A tryptophan on a helix marks this site on the target, a nuclear transport factor 2 family protein from Sphingomonadaceae. Around it lie charged helix residues, strands bearing aromatic side chains, and a loop glutamate. The binder is a 124-residue nanobody.

Target sequence: MPEEPFTPAEMERLRDLLVRDEIMQCLYRYARGLDRHDDDLIASAFWPDAEVNYLEDFSGPRDPFVDWGNELHESKYEIHQHHLTTQNIDVDGDVAHVESYVIYMLRSPEKLQYLGSGRYIDKCERRDGVWRIALREFVPEMRIAVEDGSSYERADPPGPSFWDRRDISYQRPMRRRNGEE

Starting nanobody: QWQLVESGGGLVQAGGSLRLSCTASGRKFYFLAIGWYRQTAGNEREWVAYIASSGTTNYADSVKGRFTISRDNAKNTVYLQMNSLKPEDTAVYYCAAGVPFFGDLDDPDEYDSWGQGTPVTVSS

All structures and outcomes here are predicted by a model rather than measured, and real binding may differ. Numbering runs sequentially along each chain, without an antibody scheme.

At the start, the nanobody's first binding loop, CDR1, lies along the target helix carrying Trp68. CDR2 meets target Glu56 and Asp57, and CDR3 reaches both helix and strands. Each step mutates the parent, meaning the best nanobody so far.

## Step 1: Positions 28 and 99

Q: Does Lys28→Phe/Val99→Thr reduce binding to the target?

A: No, predicted binding holds. Binder position 28 trades a salt bridge with target Asp67 for packing against it. Thr99, shaped much like valine, still touches target Leu72 and adds a hydrogen bond to Ser75, while binder Tyr30 and Ser54 lose theirs. Gains and losses may cancel, and the parent stays.

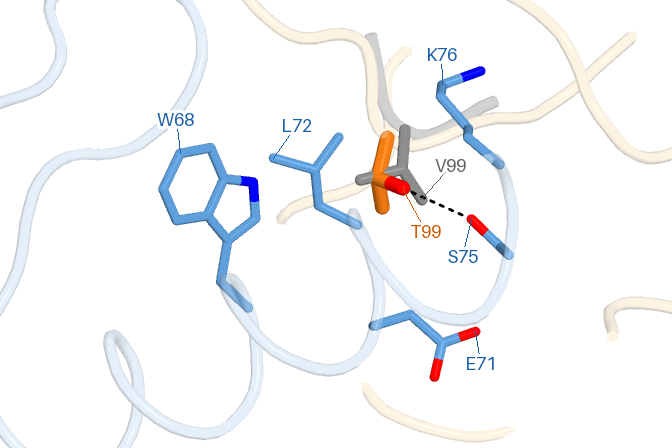
Val99→Thr, with the old side chain gray, the new one orange, and target residues including Leu72 and Ser75 blue. Each close-up shows one of several predicted models, with close polar atoms joined by dashes; the discussion ignores those that don't recur across predictions.

## Step 2: Position 53

Q: After Ser53→Ala, does binding go down?

A: No, it stays level in the model. Removing the hydroxyl removes a hydrogen bond to the backbone of target Asp57, and CDR1 loses polar contacts with target Asp67. The serine appears dispensable, but the parent is retained.

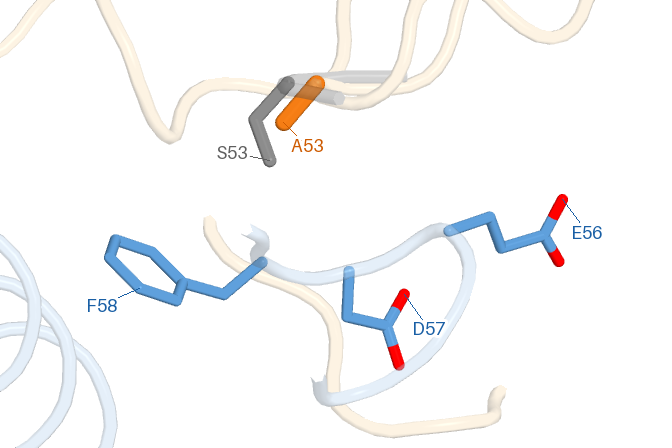
Ser53→Ala beside target Glu56, Asp57 and Phe58.

## Step 3: Positions 31 and 100

Q: Phe31→Arg/Pro100→Lys would impair recognition of the target. True?

A: True, recognition is predicted to suffer. Binder Phe31 rests against target Asp67, Trp68 and Glu71, whereas Pro100 only grazes the surface. Neither new side chain is placed reliably, so contacts cannot explain the loss, and neither mutation can be blamed alone.

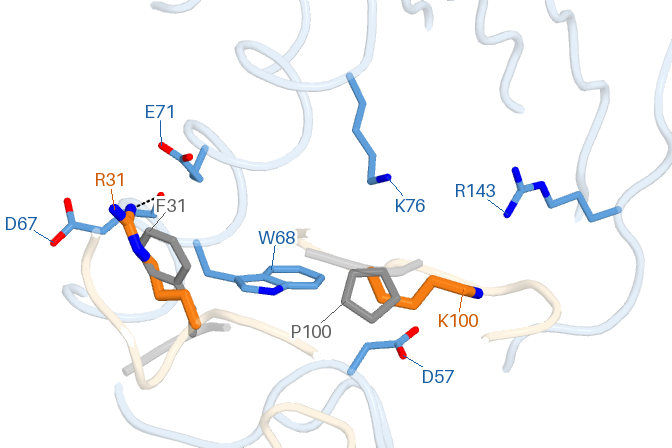
Phe31→Arg/Pro100→Lys with target Asp57, Asp67, Trp68, Glu71 and Lys76.

## Step 4: Positions 100 and 102

Q: Pro100→Ile/Phe102→Gln: keep or toss?

A: Keep; predicted binding improves, and this becomes the parent. Binder Phe102 lies against target Tyr54, Leu55, Phe138 and Pro140. Glutamine preserves the backbone hydrogen bond to target Asp57 but settles against Tyr104 and Arg143, hydrogen-bonding to the tyrosine. An amide may suit those partly polar neighbours. Binder Ile100 hardly meets the target, yet replacing proline could free the loop, so the credit belongs to the pair.

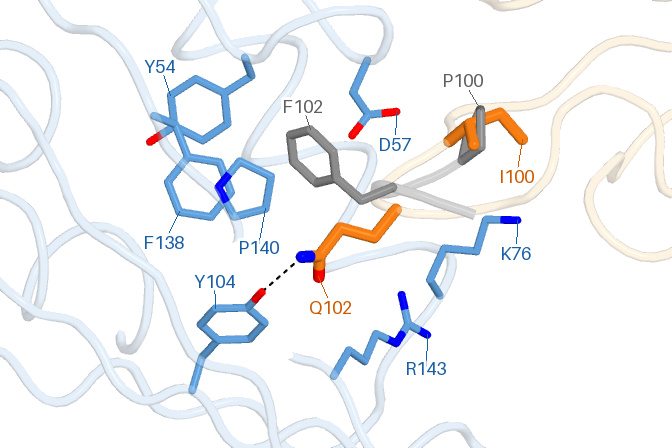
Pro100→Ile/Phe102→Gln with target Asp57, Tyr104, Phe138 and Arg143.

## Step 5: Positions 101 and 112

Q: What is the call on Phe101→Val/Asp112→Gln: keep, cut, or indifferent?

A: Cut; modelled binding worsens. Binder Phe101 sits among target Tyr54, Trp68, Leu72, Tyr104 and Phe138, and the shorter valine no longer reaches Tyr104 or Phe138. Binder position 112 gives up its salt bridge to target Lys76 for packing and a hydrogen bond to Ser75. An underfilled pocket, the missing charge, or both could be responsible.

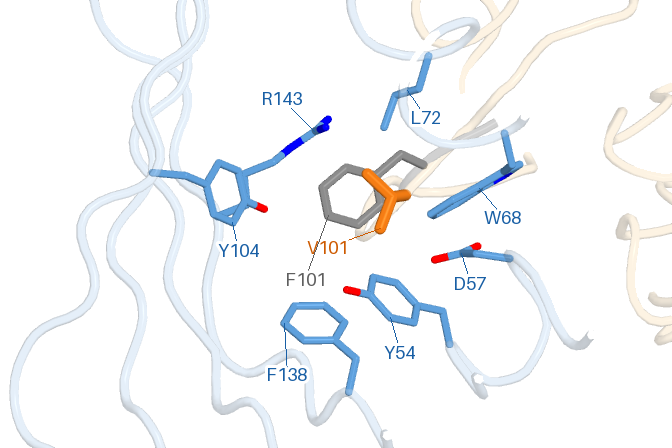
Phe101→Val among target Tyr54, Trp68, Leu72, Tyr104 and Phe138.

## Step 6: Positions 31 and 102

Q: Does Phe31→Asn/Gln102→Met reduce binding?

A: Yes, it is predicted to. Binder Asn31 still touches target Trp68 and hydrogen-bonds to Glu71, but loses the ring's packing against Phe58, Asp67 and Glu71. Binder Met102 leans on target Pro140 and lacks the amide that bonds to Tyr104. The salt bridge to target Lys76 also passes from binder Asp112 to Glu110. Either mutation could carry the cost.

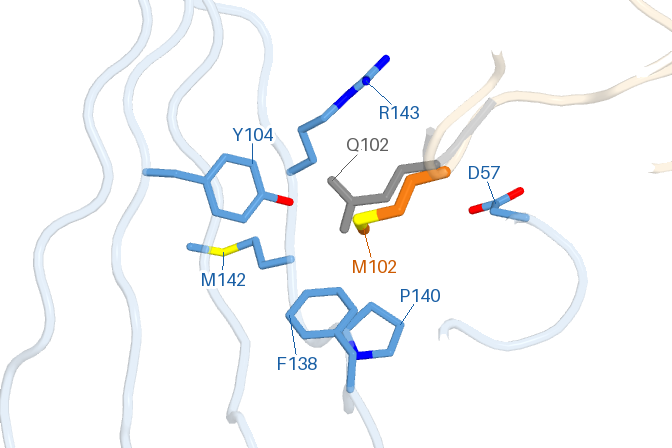
Gln102→Met near target Tyr104, Pro140 and Arg143.

## Step 7: Position 101

Q: With Phe101→Tyr, does binding go down?

A: Yes, computed binding falls. The ring still meets target Trp68, Leu72 and Phe138, but leaves Tyr54 and Tyr104 for Asp57. Binder Gln102 also stops packing against target Tyr104. The only addition is a hydroxyl, which suggests a pocket with little tolerance for extra length or polarity.

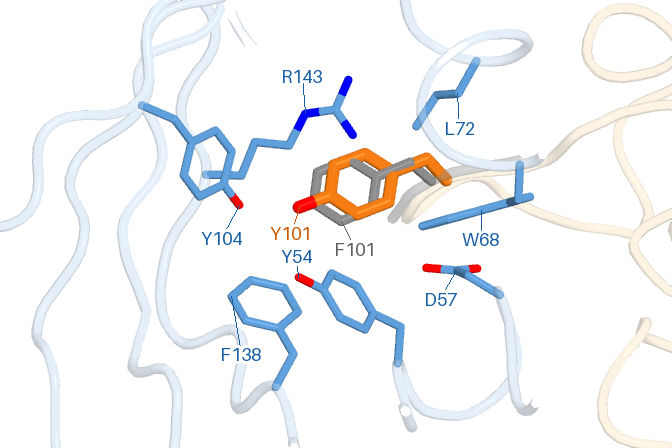
Phe101→Tyr among target Tyr54, Asp57, Trp68 and Tyr104.

## Step 8: Position 100

Q: Ile100→Met would impair recognition. True?

A: Not true; predicted recognition stays steady. Both side chains merely brush target Asp57, Trp68 and Leu72, so exchanging one hydrophobic residue for another of similar size probably disturbs little. The parent keeps isoleucine.

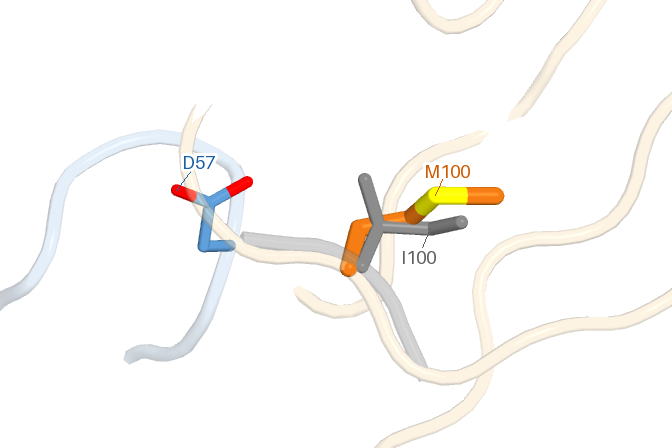
Ile100→Met beside target Asp57.

## Step 9: Position 99

Q: Val99→Asn: keep or toss?

A: Toss; binding is expected to worsen. Valine rests on target Glu71 and Leu72. Asparagine stays against Leu72 and hydrogen-bonds to target Trp68 and Glu71, while binder Asp112 loses its salt bridge to target Lys76. New hydrogen bonds need not help: an amide must shed water to form them, and here they may not repay that cost.

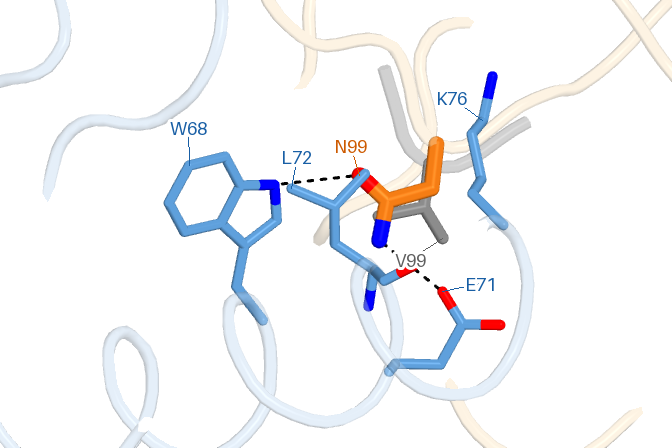
Val99→Asn with target Trp68, Glu71, Leu72 and Lys76.

## Step 10: Positions 30 and 53

Q: Keep, cut, or indifferent on Tyr30→Val/Ser53→Gly?

A: Indifferent; predicted binding is flat, and the parent stands. Binder Tyr30 touches target Pro64 and hydrogen-bonds to Asp67, whereas valine makes no lasting contact. Position 53 remains marginal. New contacts elsewhere, including a salt bridge from binder Arg27 to target Glu74, may compensate.

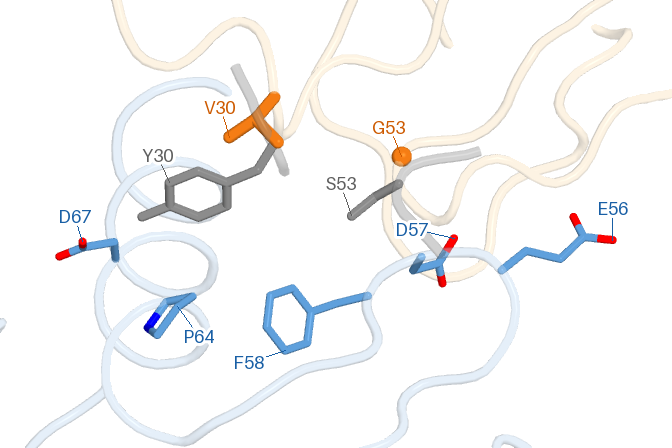
Tyr30→Val/Ser53→Gly with target Glu56, Asp57, Pro64 and Asp67.

## Step 11: Position 105

Q: Does Leu105→Tyr reduce binding?

A: No, it increases predicted binding and is carried forward. Tyrosine packs against target Glu56 as leucine does, and adds a hydrogen bond to Asp57. A ring with a hydroxyl plausibly suits this acidic patch by offering both surface and a donor. Binder Tyr50 also gains a hydrogen bond to target Glu56, and binder Glu110 a salt bridge to target Lys76.

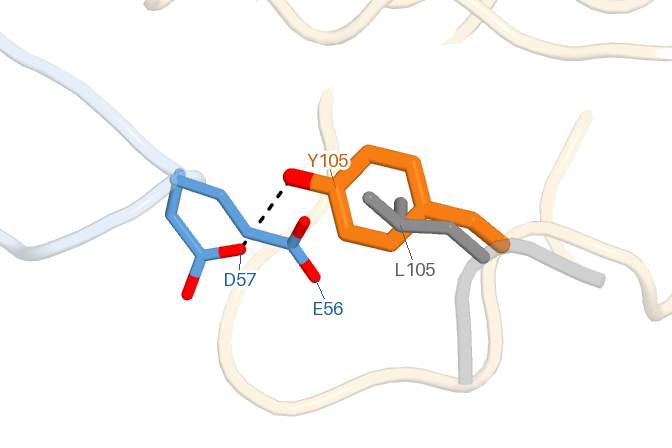
Leu105→Tyr beside target Glu56 and Asp57.

## Step 12: Position 31

Q: After Phe31→Val, does binding go down?

A: No, in the model it goes up, giving a new parent. Valine touches the same target residues as the ring: Asp67, Trp68 and Glu71. Binder Lys28 gains packing against target Asp67, while binder Ser53 loses a hydrogen bond. A compact side chain may fit the helix more easily, though the contacts do not settle why.

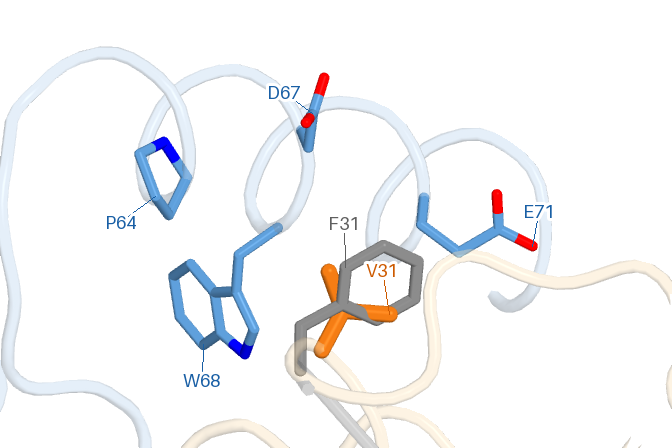
Phe31→Val against target Asp67, Trp68 and Glu71.

## Step 13: Position 100

Q: Ile100→Arg would impair recognition. True?

A: True, and the predicted loss is large. Neither side chain makes much contact, but other binder residues lose hydrogen bonds: Tyr50 to target Glu56, Val99 to target Lys76, and Tyr105 to target Asp57. Since methionine is tolerated here, arginine's charge or greater bulk may unsettle the loop. A position can matter while scarcely touching the target.

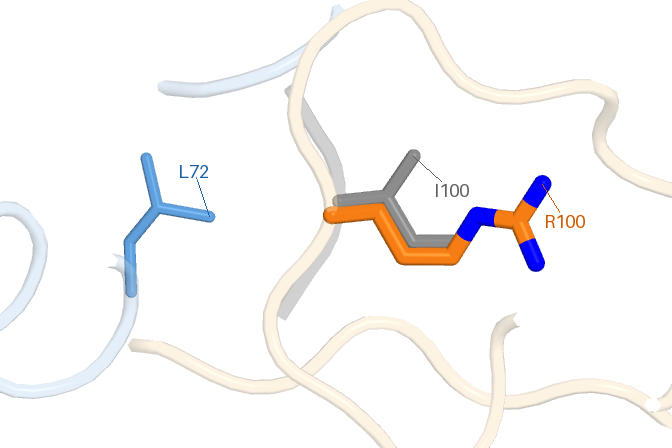
Ile100→Arg near target Leu72.

## Step 14: Position 99

Q: Val99→Thr on its own: keep or toss?

A: Either; computed binding is unaffected, so valine stays. Threonine preserves the packing against target Trp68, Glu71 and Leu72, although target Lys76 loses its bond to this residue's backbone and its salt bridge to binder Asp112. Set beside asparagine, this suggests that the small, branched shape is what counts.

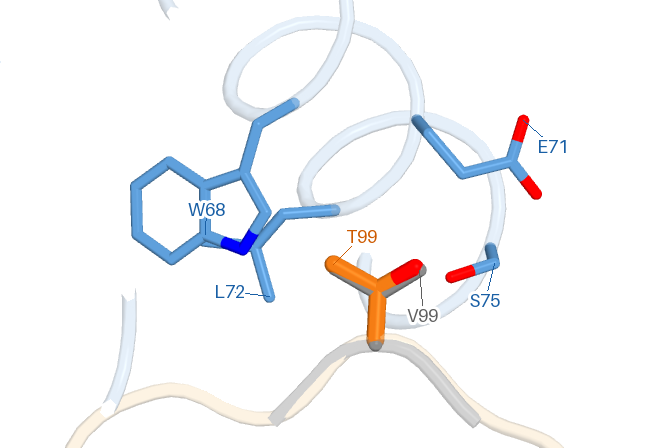
Val99→Thr against target Trp68, Glu71, Leu72 and Ser75.

## Step 15: Positions 30 and 54

Q: What is the call on Tyr30→Arg/Ser54→Lys: keep, cut, or indifferent?

A: Cut; predicted binding worsens. Binder Arg30 still touches target Pro64 but lacks tyrosine's hydrogen bond to Asp67. At binder position 54, the hydrogen bond shifts from the backbone of target Glu56 to that of Leu55, and binder Tyr50 and Ala52 lose hold of the glutamate. Neither positive charge finds a salt bridge despite the acids nearby. The CDR2 disturbance is a plausible cause, though the pair cannot be separated.

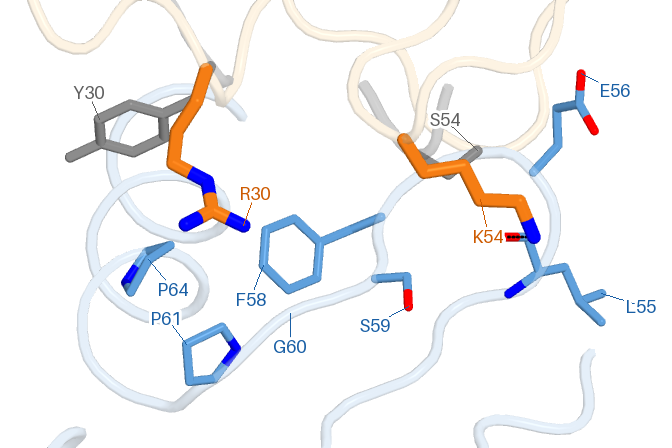
Tyr30→Arg/Ser54→Lys with target Leu55, Glu56, Ser59 and Pro64.

## Step 16: Position 54

Q: Does Ser54→Val reduce binding?

A: Yes, modelled binding is reduced. Valine packs against target Glu56, Phe58 and Ser59 but has no hydroxyl for serine's bond to the Glu56 backbone. Binder Tyr50 and Thr56 also lose contact with that glutamate, and gains elsewhere apparently fall short. Together with the lysine variant, this suggests a place for a small polar residue.

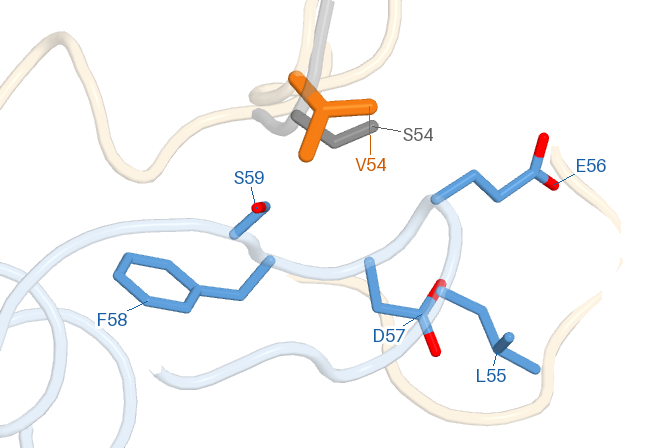
Ser54→Val beside target Glu56, Phe58 and Ser59.

## Step 17: Position 99

Q: With Val99→Lys, does binding go down?

A: Yes, it is predicted to drop. Lysine touches target Glu71 and Leu72 but gives up Trp68, and forms no salt bridge with the glutamate. Binder Asp112 loses its bridge to target Lys76, but that also happens with the tolerated threonine. The poorer fit of a long, charged side chain is the likelier explanation.

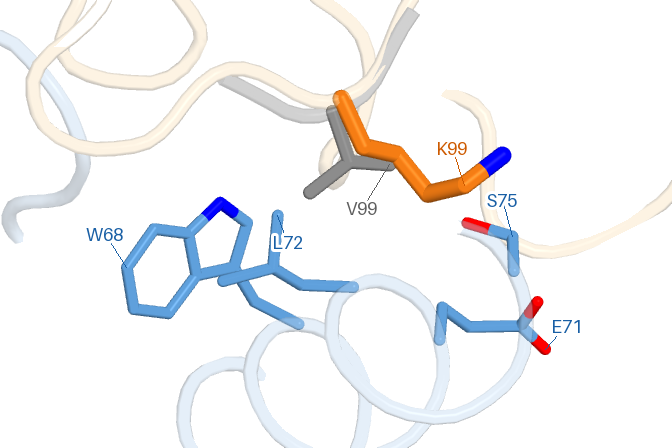
Val99→Lys with target Trp68, Glu71 and Leu72.

## Step 18: Position 101

Q: Phe101→Arg would impair recognition. True?

A: True, predicted recognition is severely impaired. Arginine still meets target Trp68, Leu72 and Tyr104 and even hydrogen-bonds to His73 and His82, but it loses Phe138. Binder Gln102 also loses its packing against target Tyr104. Placing a charge in this largely hydrophobic pocket probably costs far more than those bonds return.

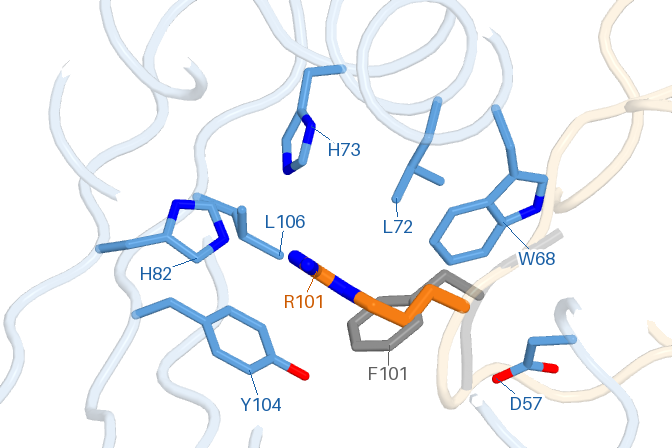
Phe101→Arg among target Trp68, Leu72, His73, His82 and Tyr104.

## What the target wants

The best design in this ranked series comes from step 12 and carries Phe31→Val/Pro100→Ile/Phe102→Gln/Leu105→Tyr. Its predicted binding is far better than the start's, and its interface is modelled with confidence.

Final nanobody: QWQLVESGGGLVQAGGSLRLSCTASGRKFYVLAIGWYRQTAGNEREWVAYIASSGTTNYADSVKGRFTISRDNAKNTVYLQMNSLKPEDTAVYYCAAGVIFQGDYDDPDEYDSWGQGTPVTVSS

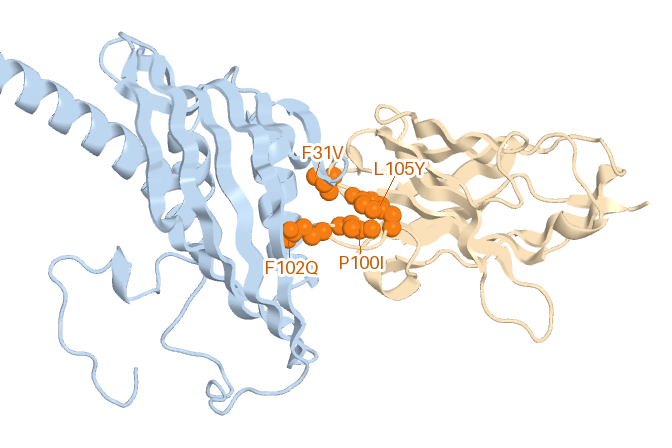
The final complex, with the target pale blue, the binder pale orange, and side chains that differ from the start as orange spheres.

The predictions favor phenylalanine at binder position 101, in the pocket of target Trp68, Leu72, Tyr104 and Phe138. Against the helix they favor compact binder side chains: valine at 31, and valine or threonine at 99. Binder position 100 does well with isoleucine or methionine.

Around that core, they favor neutral hydrogen-bonding groups. Binder Ser54 and Tyr105 engage target Glu56 and Asp57, and binder Gln102 bonds to target Tyr104, though its benefit is seen only together with Ile100. Binder positions 28, 30 and 53 appear more forgiving.

The predictions argue against tyrosine at binder position 101, asparagine or lysine at 99, valine at 54, and above all arginine at 100 or 101. Although the site carries several acids, every variant that introduces lysine or arginine is predicted to bind less well.